# Substitutions in an antibody against the toxin RelE

The target is the addiction module toxin RelE from Mucilaginibacter.

Target sequence: MYRLVVLKSAAEDIKESAKWYEEQKEGLGKRFKSQVLHKLNNVQRNPLLYAVKFSEQFRFAQVDVFPFLIVFEIVGDEVRVNSVFHTSRNPSRF

Starting antibody Fv, with each chain numbered sequentially: VH: EVQLVESGGGLVQPGGSLRLSCAASGFTLSDYEIHWVRQAPGKGLEWVASIEPSKGYTSYADSVKGRFTISADTSKNTAYLQMNSLRAEDTAVYYCARLADFRGRRRNSPYAETLDYWGQGTLVTVSS VL: DIQMTQSPSSLSASVGDRVTITCRASQSIFDFLAWYQQKPGKAPKLLIYSASRLESGVPSRFSGSRSGTDFTLTISSLQPEDFATYYCQQEWDDDYTFGQGTKVEIK

Co-folded model of the target and the binder:
């Protein structure tokens, strides 16, 4: 079973998006983090189900309900989560 | 060298107000999140509030939302907790603490933030 | 809300004993957990961050581990200065909840 590691860049992405959603509606930031957590659990259980999409290294998982992608890679026995970003913004960043 | 010093505690009647201060030295306040954590006599730790001074983001425990306001004055290197509509259950020692990143600021490093330095606390007693 | 269930609430042990304290999260928090030590009349002191990483200056007899949502603080050989109250804290959610504490007393 892989160890899932949330990198600082991904933690900051999640934190800032959740704070933004919570400012729009009470409870919405918590709902966003819950959907991210749900997808991260799925990724940890079965990371190879997500095909390599970029640079022969990065894999993508879609967050449910919210228009966000989780970007991760497999390094040894670790699943390293690099980014969580909005699907309609700047996909060339990584 | 890093220090946090709380002040402003005291005795207050229910419904009253107090303002706590957290004076920081040995580091720049705006580089870190500042948290307030309280401990009722003989009880465990309870997280209260946090502020990210550089971005203005704040967060509050449900038990204090609408009654407490966290703020910072970066020119004085000091954080504050304004406590209004105080209740007997708010009686506690109030600590301020700094959230630090042990892995530095690299985007591709593991997340490792936690409360590394704490003040000595200030007692707030809410009693009729 | 993420609930942190810490056990036992207290324990008695002798110098040299191996002591384990557990903390269970109500949902996955990955490695977003810290352990603190608090002595009477003092502020809490950080022991372990990121579930298993030892804070600088903390003796190597302290260790932390994770299995799913279960977290363990272990003191391999209890020393007189280790009689204190220990708290876990989750750092995933923005309400940063603590466990209820475990008091370690001399037997």
């Amino acid at each position: 079973m892989y160890r899932l590691v949330v990198l600082k860049s991904a933690a900051e992405d999640i934190k800032e998006s959740a704070k933004w959603y919570e400012e729009q509606k009470e409870g919405l930031g918590k709902r966003f983090k819950s959907q991210v957590l749900h997808k991260l659990n799925n990724v940890q259980r079965n990371p190879l189900l997500y095909a390599v999409k970029f640079s022969e290294q990065f894999r993508f998982a879609q967050v449910d309900v919210f228009p966000f992608l989780i970007v991760f890679e497999i390094v040894g026995d670790e699943v390293r989560v690099n980014s969580v970003f909005h699907t309609s913004r700047n996909p060339s960043r990584f | 060298e890093v220090q946090l010093v709380e002040s402003g505690g005291g005795l207050v009647q229910p419904g009253g107000s107090l303002r706590l201060s957290c004076a920081a030295s040995g580091f720049t306040l705006s580089d870190y999140e500042i948290h307030w954590v309280r401990q009722a006599p003989g009880k465990g730790l309870e997280w209260v509030a946090s502020i990210e001074p550089s971005k203005g983001y704040t967060s509050y425990a449900d038990s204090v939302k609408g009654r407490f306001t966290i703020s910072a004055d970066t020119s004085k290197n000091t954080a504050y907790l304004q406590m209004n509509s105080l209740r007997a259950e708010d009686t506690a020692v109030y600590y301020c603490a700094r959230l630090a990143d042990f892995r530095g600021r690299r985007r591709n490093s593991p997340y490792a933030e936690t409360l590394d330095y704490w003040g000595q606390g200030t007692l707030v007693t809410v009693s009729s | 809300d993420i609930q942190m269930t810490q056990s036992p609430s207290s324990l008695s042990a002798s110098v040299g004993d191996r002591v384990t304290i557990t903390c269970r999260a109500s949902q996955s928090i990955f490695d977003f957990l810290a352990w603190y030590q608090q002595k009477p009349g003092k502020a809490p002191k950080l022991l372990i961050y990121s579930a298993s990483r030892l804070e600088s200056g903390v003796p190597s007899r302290f260790s932390g581990s994770r299995s799913g949502t279960d977290f363990t603080l272990t003191i391999s050989s209890l020393q007189p200065e280790d009689f204190a109250t220990y708290y876990c804290q989750q750092e995933w959610d923005d309400d940063y909840t603590f466990g209820q504490g475990t008091k370690v007393e001399i037997k």

Nothing here was measured: every structure and outcome is a computed prediction.

## Step 1: heavy-chain Glu33Asp and Arg105Ile

These substitutions gave a predicted loss against the starting design. Glu33, in CDR-H1, had formed a salt bridge with target Lys15. Aspartate carries the same charge but is one carbon shorter, and it apparently fell out of reach. In CDR-H3, Ile105 gave up arginine's faint contact with target Lys8.

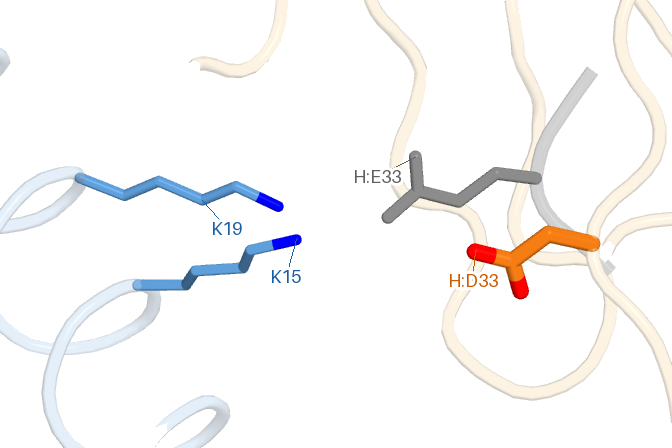
Heavy-chain Glu33Asp near target Lys15 and Lys19, with the old side chain gray, the new one orange and target residues blue. Only one of the repeated predictions is pictured each time, with dashes for its possible hydrogen bonds; the description keeps to bonds found in a majority of the models.

## Step 2: heavy-chain Tyr57Leu, Gly104Arg and Arg107Lys

A large predicted loss followed, with no reliable binding geometry. Tyr57, in CDR-H2, had rested against target Lys19, while in CDR-H3, Gly104 had grazed target Lys8 and Arg107 had hydrogen-bonded to target Ser9. The new contacts could not be read, so the cause stayed unclear.

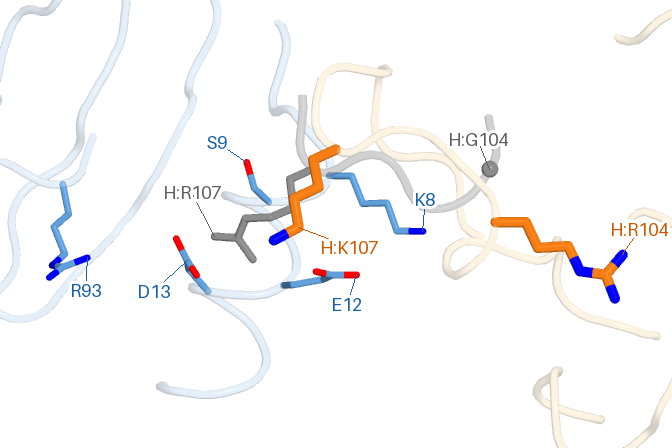
Heavy-chain Arg107Lys and Gly104Arg with target Lys8, Ser9 and Glu12.

## Step 3: heavy-chain Glu33Asp and Arg106Pro

The prediction hardly moved, and the starting design stayed in place. Asp33 again missed target Lys15, and Pro106, like the arginine, only brushed target Lys8. That lysine lost its salt bridge to heavy-chain Asp101 but gained backbone hydrogen bonds from heavy-chain Phe102 and Arg105, which may have compensated.

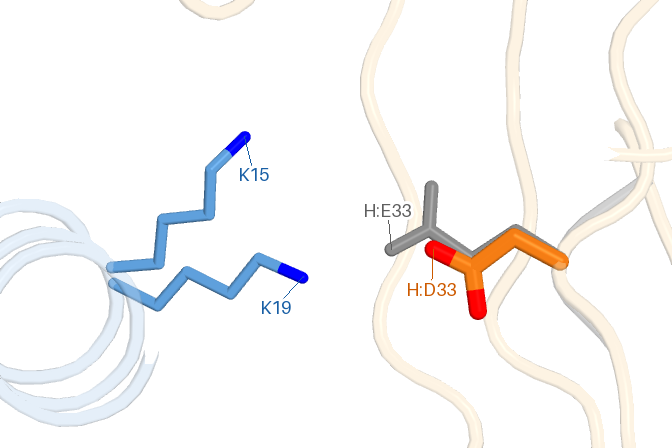
Heavy-chain Glu33Asp beside target Lys15 and Lys19.

## Step 4: heavy-chain Tyr57Leu, Pro110His and Tyr111Phe

The predicted loss was large, and the antibody could not be placed with confidence. In CDR-H3, Pro110 had lain against target Val5, and Tyr111 had bonded backbone to backbone with target Val6. Losing proline's rigidity may have unsettled this stretch, though Tyr57's contact with target Lys19 was also at stake.

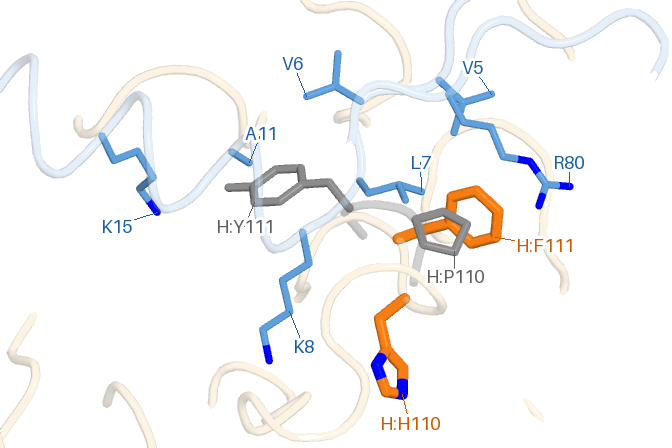
Heavy-chain Tyr111Phe and Pro110His along target Val5 to Lys8.

## Step 5: heavy-chain Tyr57Phe and Tyr111Phe, light-chain Asp31Thr

This combination produced a predicted loss. Both phenylalanines kept the tyrosines' contacts, but neutral Thr31, in CDR-L1, lost aspartate's salt bridge to target Arg3. That was a plausible cause, although light-chain Gln27 and Phe30 also slipped off target Leu37 and Leu40, respectively.

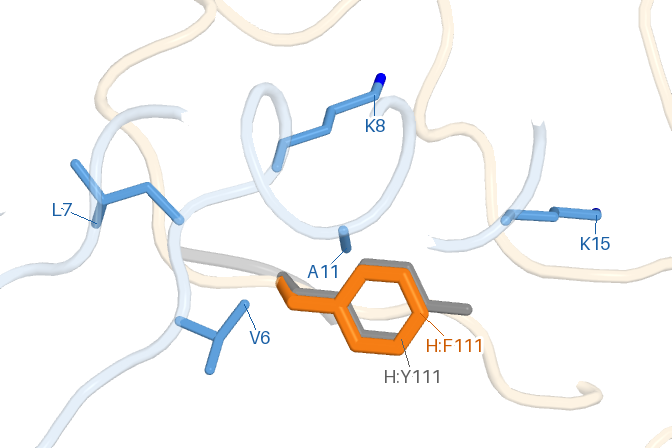
Heavy-chain Tyr111Phe near target Val6, Lys8 and Ala11.

## Step 6: heavy-chain Phe102Ser, Arg105Ile and Arg106Pro

A predicted gain made this the best design so far, and all three substitutions were carried forward. Phe102 had made no lasting contact, whereas small, polar Ser102 hydrogen-bonded to target Glu12. Ser102 and Ile105 both nestled against target Lys8 and made backbone hydrogen bonds to it, while Pro106 stayed marginal.

Heavy-chain Asp101 lost its salt bridge to that lysine, but shedding two arginines may have let CDR-H3 settle around its positive charge.

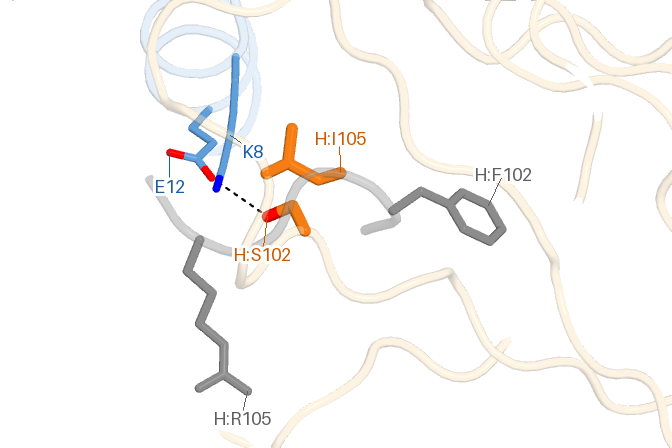
Heavy-chain Phe102Ser and Arg105Ile near target Lys8 and Glu12, with the old binder laid onto the new pose.

## Step 7: heavy-chain Ser102Phe and Pro110Arg, light-chain Phe32Leu

Against the new best design, the result was a predicted loss. Phe102 gave up serine's hydrogen bonds. Arg110 kept the contact with target Val5 and paired with target Glu78, but brought positive charge close to target Arg3 and Arg80. In CDR-L1, the smaller Leu32 left target Val6 and Ala11, which the phenyl ring had covered.

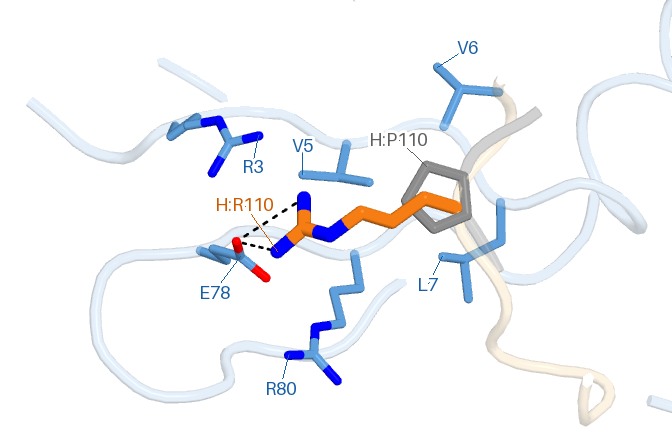
Heavy-chain Pro110Arg among target Arg3, Val5, Glu78 and Arg80.

## Step 8: heavy-chain Tyr57His and Ser109Met, light-chain Phe32Arg

Here the model returned a large predicted loss. His57 still lay on target Lys19 and traded packing against target Glu23 for a hydrogen bond. Met109 preserved the backbone bond to target Lys8. Arg32 left target Val6 and scarcely reached Ala11, suggesting that a charged side chain suited this nonpolar patch poorly.

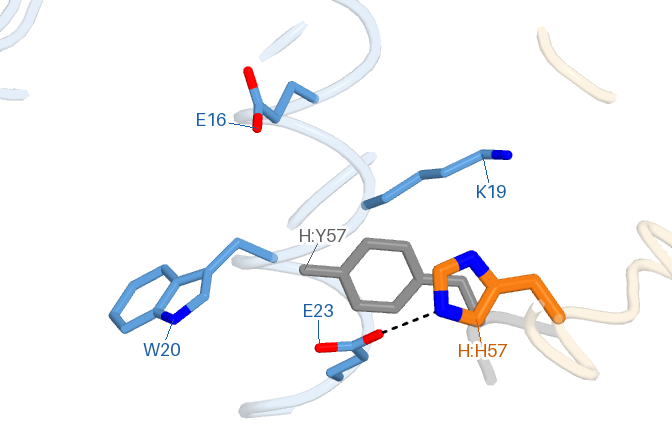
Heavy-chain Tyr57His beside target Lys19 and Glu23.

## Step 9: heavy-chain Lys55Arg and Ser109Glu, light-chain Tyr96Trp

Together these brought a predicted gain and were kept. In CDR-H2, Lys55 had paired with target Glu16. Arginine, with its longer reach and broad charged tip, bridged both Glu16 and Glu23 and packed against target Lys19 despite their like charges.

That looked the likeliest contribution, though it was not tested alone. Glu109 retained the backbone bond to target Lys8, and position 96, in CDR-L3, made no lasting contact before or after.

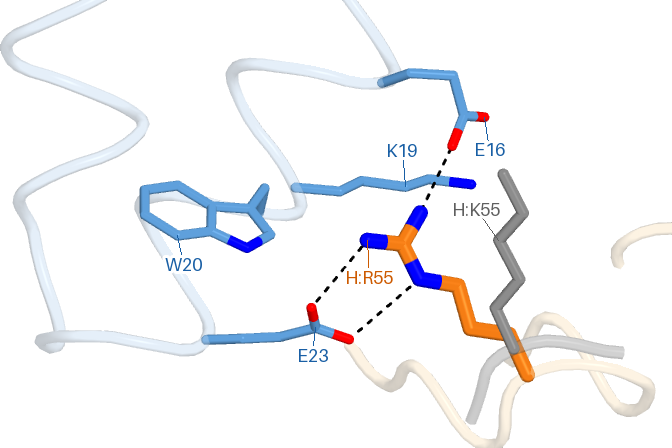
Heavy-chain Lys55Arg with target Glu16, Lys19 and Glu23.

## Step 10: heavy-chain Glu33Asp and Pro110Ile, light-chain Phe32Leu

The design suffered a large predicted loss. Glu33 had by now been pairing with both target Lys15 and Lys19, but aspartate reached only Lys15. Ile110 held target Val5 yet lost Leu7, and Leu32 again left target Val6 and Ala11. Similar chemistry apparently could not make up for altered length and shape.

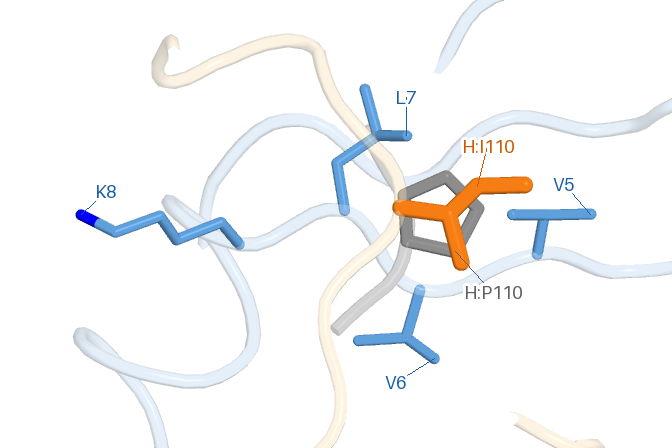
Heavy-chain Pro110Ile near target Val5 and Leu7.

## Step 11: heavy-chain Pro106Glu and Pro110Asn

Replacing both prolines led to a large predicted loss and no trustworthy model of the complex. Pro106 had only skimmed target Lys8, but Pro110 had sat against target Val5 and Leu7. Polar, more flexible residues may have cost both that hydrophobic contact and the loop's shape.

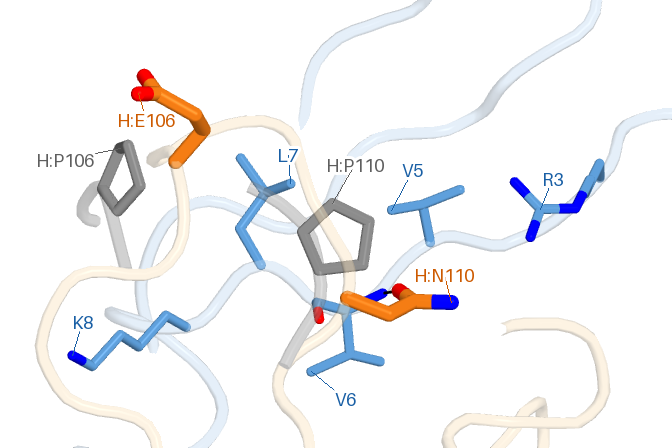
Heavy-chain Pro110Asn and Pro106Glu along target Val5 to Lys8.

## Step 12: heavy-chain Ser102Phe, Arg107Pro and Asn108Thr

There was no clear predicted change, and the best design so far stood. Backbone hydrogen bonds survived at each position: Phe102 to target Lys8, Pro107 to target Lys8 and Ser9, and Thr108 to target Arg80. Removing Arg107 cost a salt bridge with target Glu12 but also took a like charge away from target Arg93, perhaps an even trade.

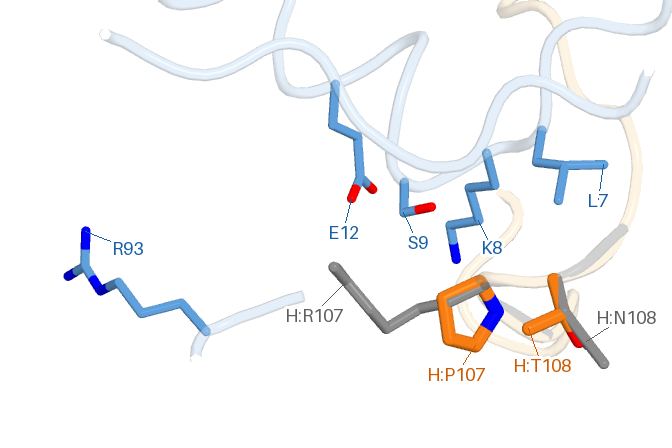
Heavy-chain Arg107Pro and Asn108Thr with target Lys8, Ser9, Glu12 and Arg93.

## Step 13: heavy-chain Leu99Val and Ile105Leu, light-chain Phe32Tyr

A predicted loss came with this set. Val99, in CDR-H3, lost a faint contact with target Lys15, and Leu105 gave up isoleucine's close fit and backbone bond to target Lys8. Tyr32 stayed on target Ala11 but swapped packing against Val6 for a hydrogen bond to its backbone. Heavy-chain salt bridges to target Lys19 and Glu23 also broke, so the cost may have been spread out.

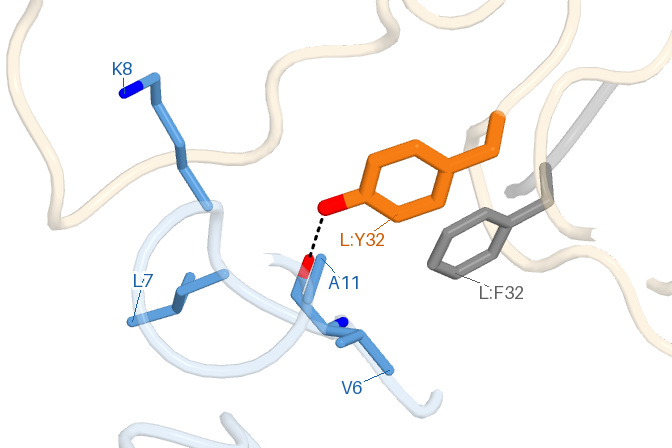
Light-chain Phe32Tyr beside target Val6 and Ala11.

## Step 14: heavy-chain Glu109Phe, Pro110Gly and Tyr111Ser

The outcome was a large predicted loss, with the antibody's placement left uncertain. The old residues had run along target Val5, Leu7 and Lys8. Glycine offers neither proline's stiffness nor its packing surface, a possible cause that could not be separated from the neighboring substitutions.

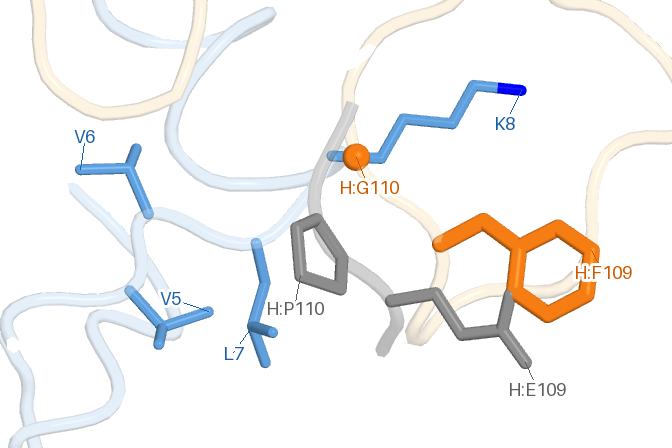
Heavy-chain Glu109Phe and Pro110Gly near target Val5 to Lys8.

## Step 15: heavy-chain Glu52Asp and Tyr111Ser, light-chain Phe30Trp

These left the prediction about level and were not kept. Asp52, in CDR-H2, retained the salt bridge to target Lys19 while avoiding the like charge of target Glu16. Ser111 still touched target Lys8, suggesting the ring was dispensable here. Trp30 covered target Leu4, Val6, Leu37 and Leu40 as phenylalanine had, and extended to Asn41 and Gln44, but salt bridges to target Glu26 and Lys30 were lost elsewhere.

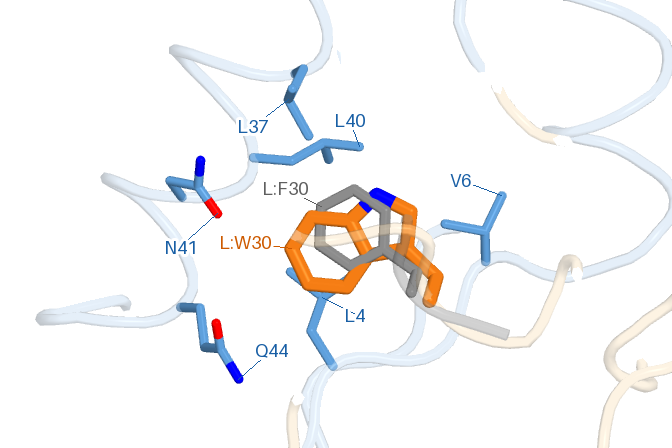
Light-chain Phe30Trp against target Leu4, Val6, Leu37, Leu40, Asn41 and Gln44.

## Step 16: heavy-chain Gly56Ser and light-chain Asp95Pro

The pair delivered a predicted gain and was kept. Neither position had held the target before; afterward, Ser56 still did not, and Pro95 only grazed target Lys30. Light-chain Asp93, however, gained a salt bridge to target Lys33, and light-chain Ser28 a hydrogen bond to target Asn41, while light-chain Asp1 lost target Lys30. Proline may have steadied CDR-L3, but the contacts did not settle the cause.

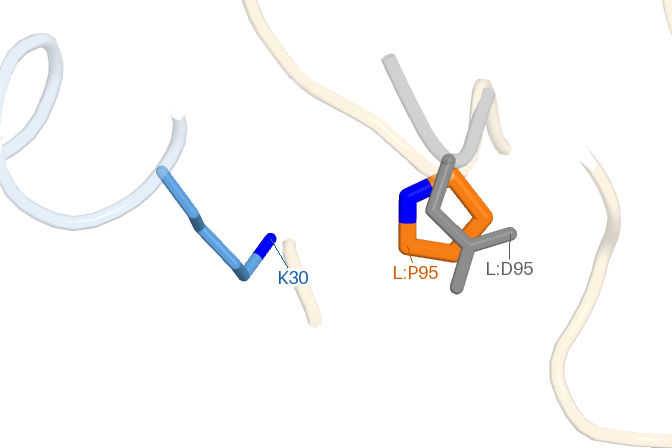
Light-chain Asp95Pro near target Lys30.

## The final design

The best design overall combined the substitutions from steps 6, 9 and 16. It showed a large predicted gain over the start, with a confidently modelled interface.

Final sequence: VH: EVQLVESGGGLVQPGGSLRLSCAASGFTLSDYEIHWVRQAPGKGLEWVASIEPSRSYTSYADSVKGRFTISADTSKNTAYLQMNSLRAEDTAVYYCARLADSRGIPRNEPYAETLDYWGQGTLVTVSS VL: DIQMTQSPSSLSASVGDRVTITCRASQSIFDFLAWYQQKPGKAPKLLIYSASRLESGVPSRFSGSRSGTDFTLTISSLQPEDFATYYCQQEWDDPWTFGQGTKVEIK

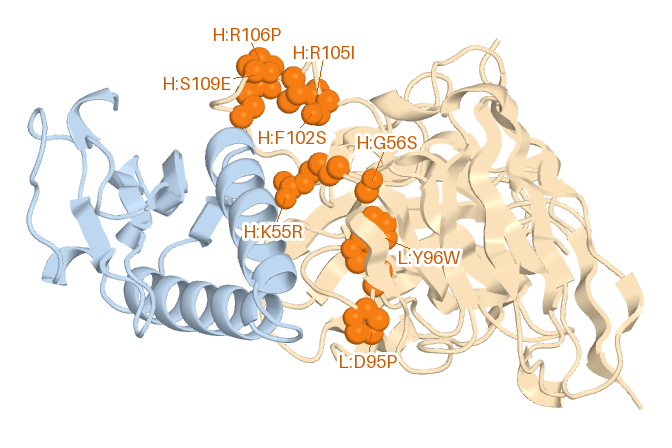
The final complex, with the target pale blue, the binder pale orange and side chains that differ from the start as orange spheres.

## What this target wants

The predictions favored a CDR-H3 fitted around target Lys8 and Ser9, largely through backbone hydrogen bonds. Heavy-chain Ile105 packed on Lys8 and Pro110 on Val5 and Leu7, while heavy-chain positions 102, 107, 108 and 111 tolerated some change.

The target's charged residues were matched by opposite charges of sufficient reach: heavy-chain Glu33, Glu52 and Glu113 for Lys15 and Lys19, heavy-chain Arg55 for Glu16 and Glu23, light-chain Asp31 for Arg3, and light-chain Asp93 for Lys30 and Lys33. Its nonpolar surface suited aromatic rings, with light-chain Phe30, Phe32 and Trp92 covering Leu4, Val6, Ala11, Leu37 and Leu40.

Every design that replaced heavy-chain Pro110, heavy-chain Tyr57 or light-chain Phe32 showed a predicted loss, although none of these was changed alone. The predictions therefore favored keeping them, and avoiding a shorter acid at heavy-chain 33 or added positive charge beside target Arg3 and Arg80.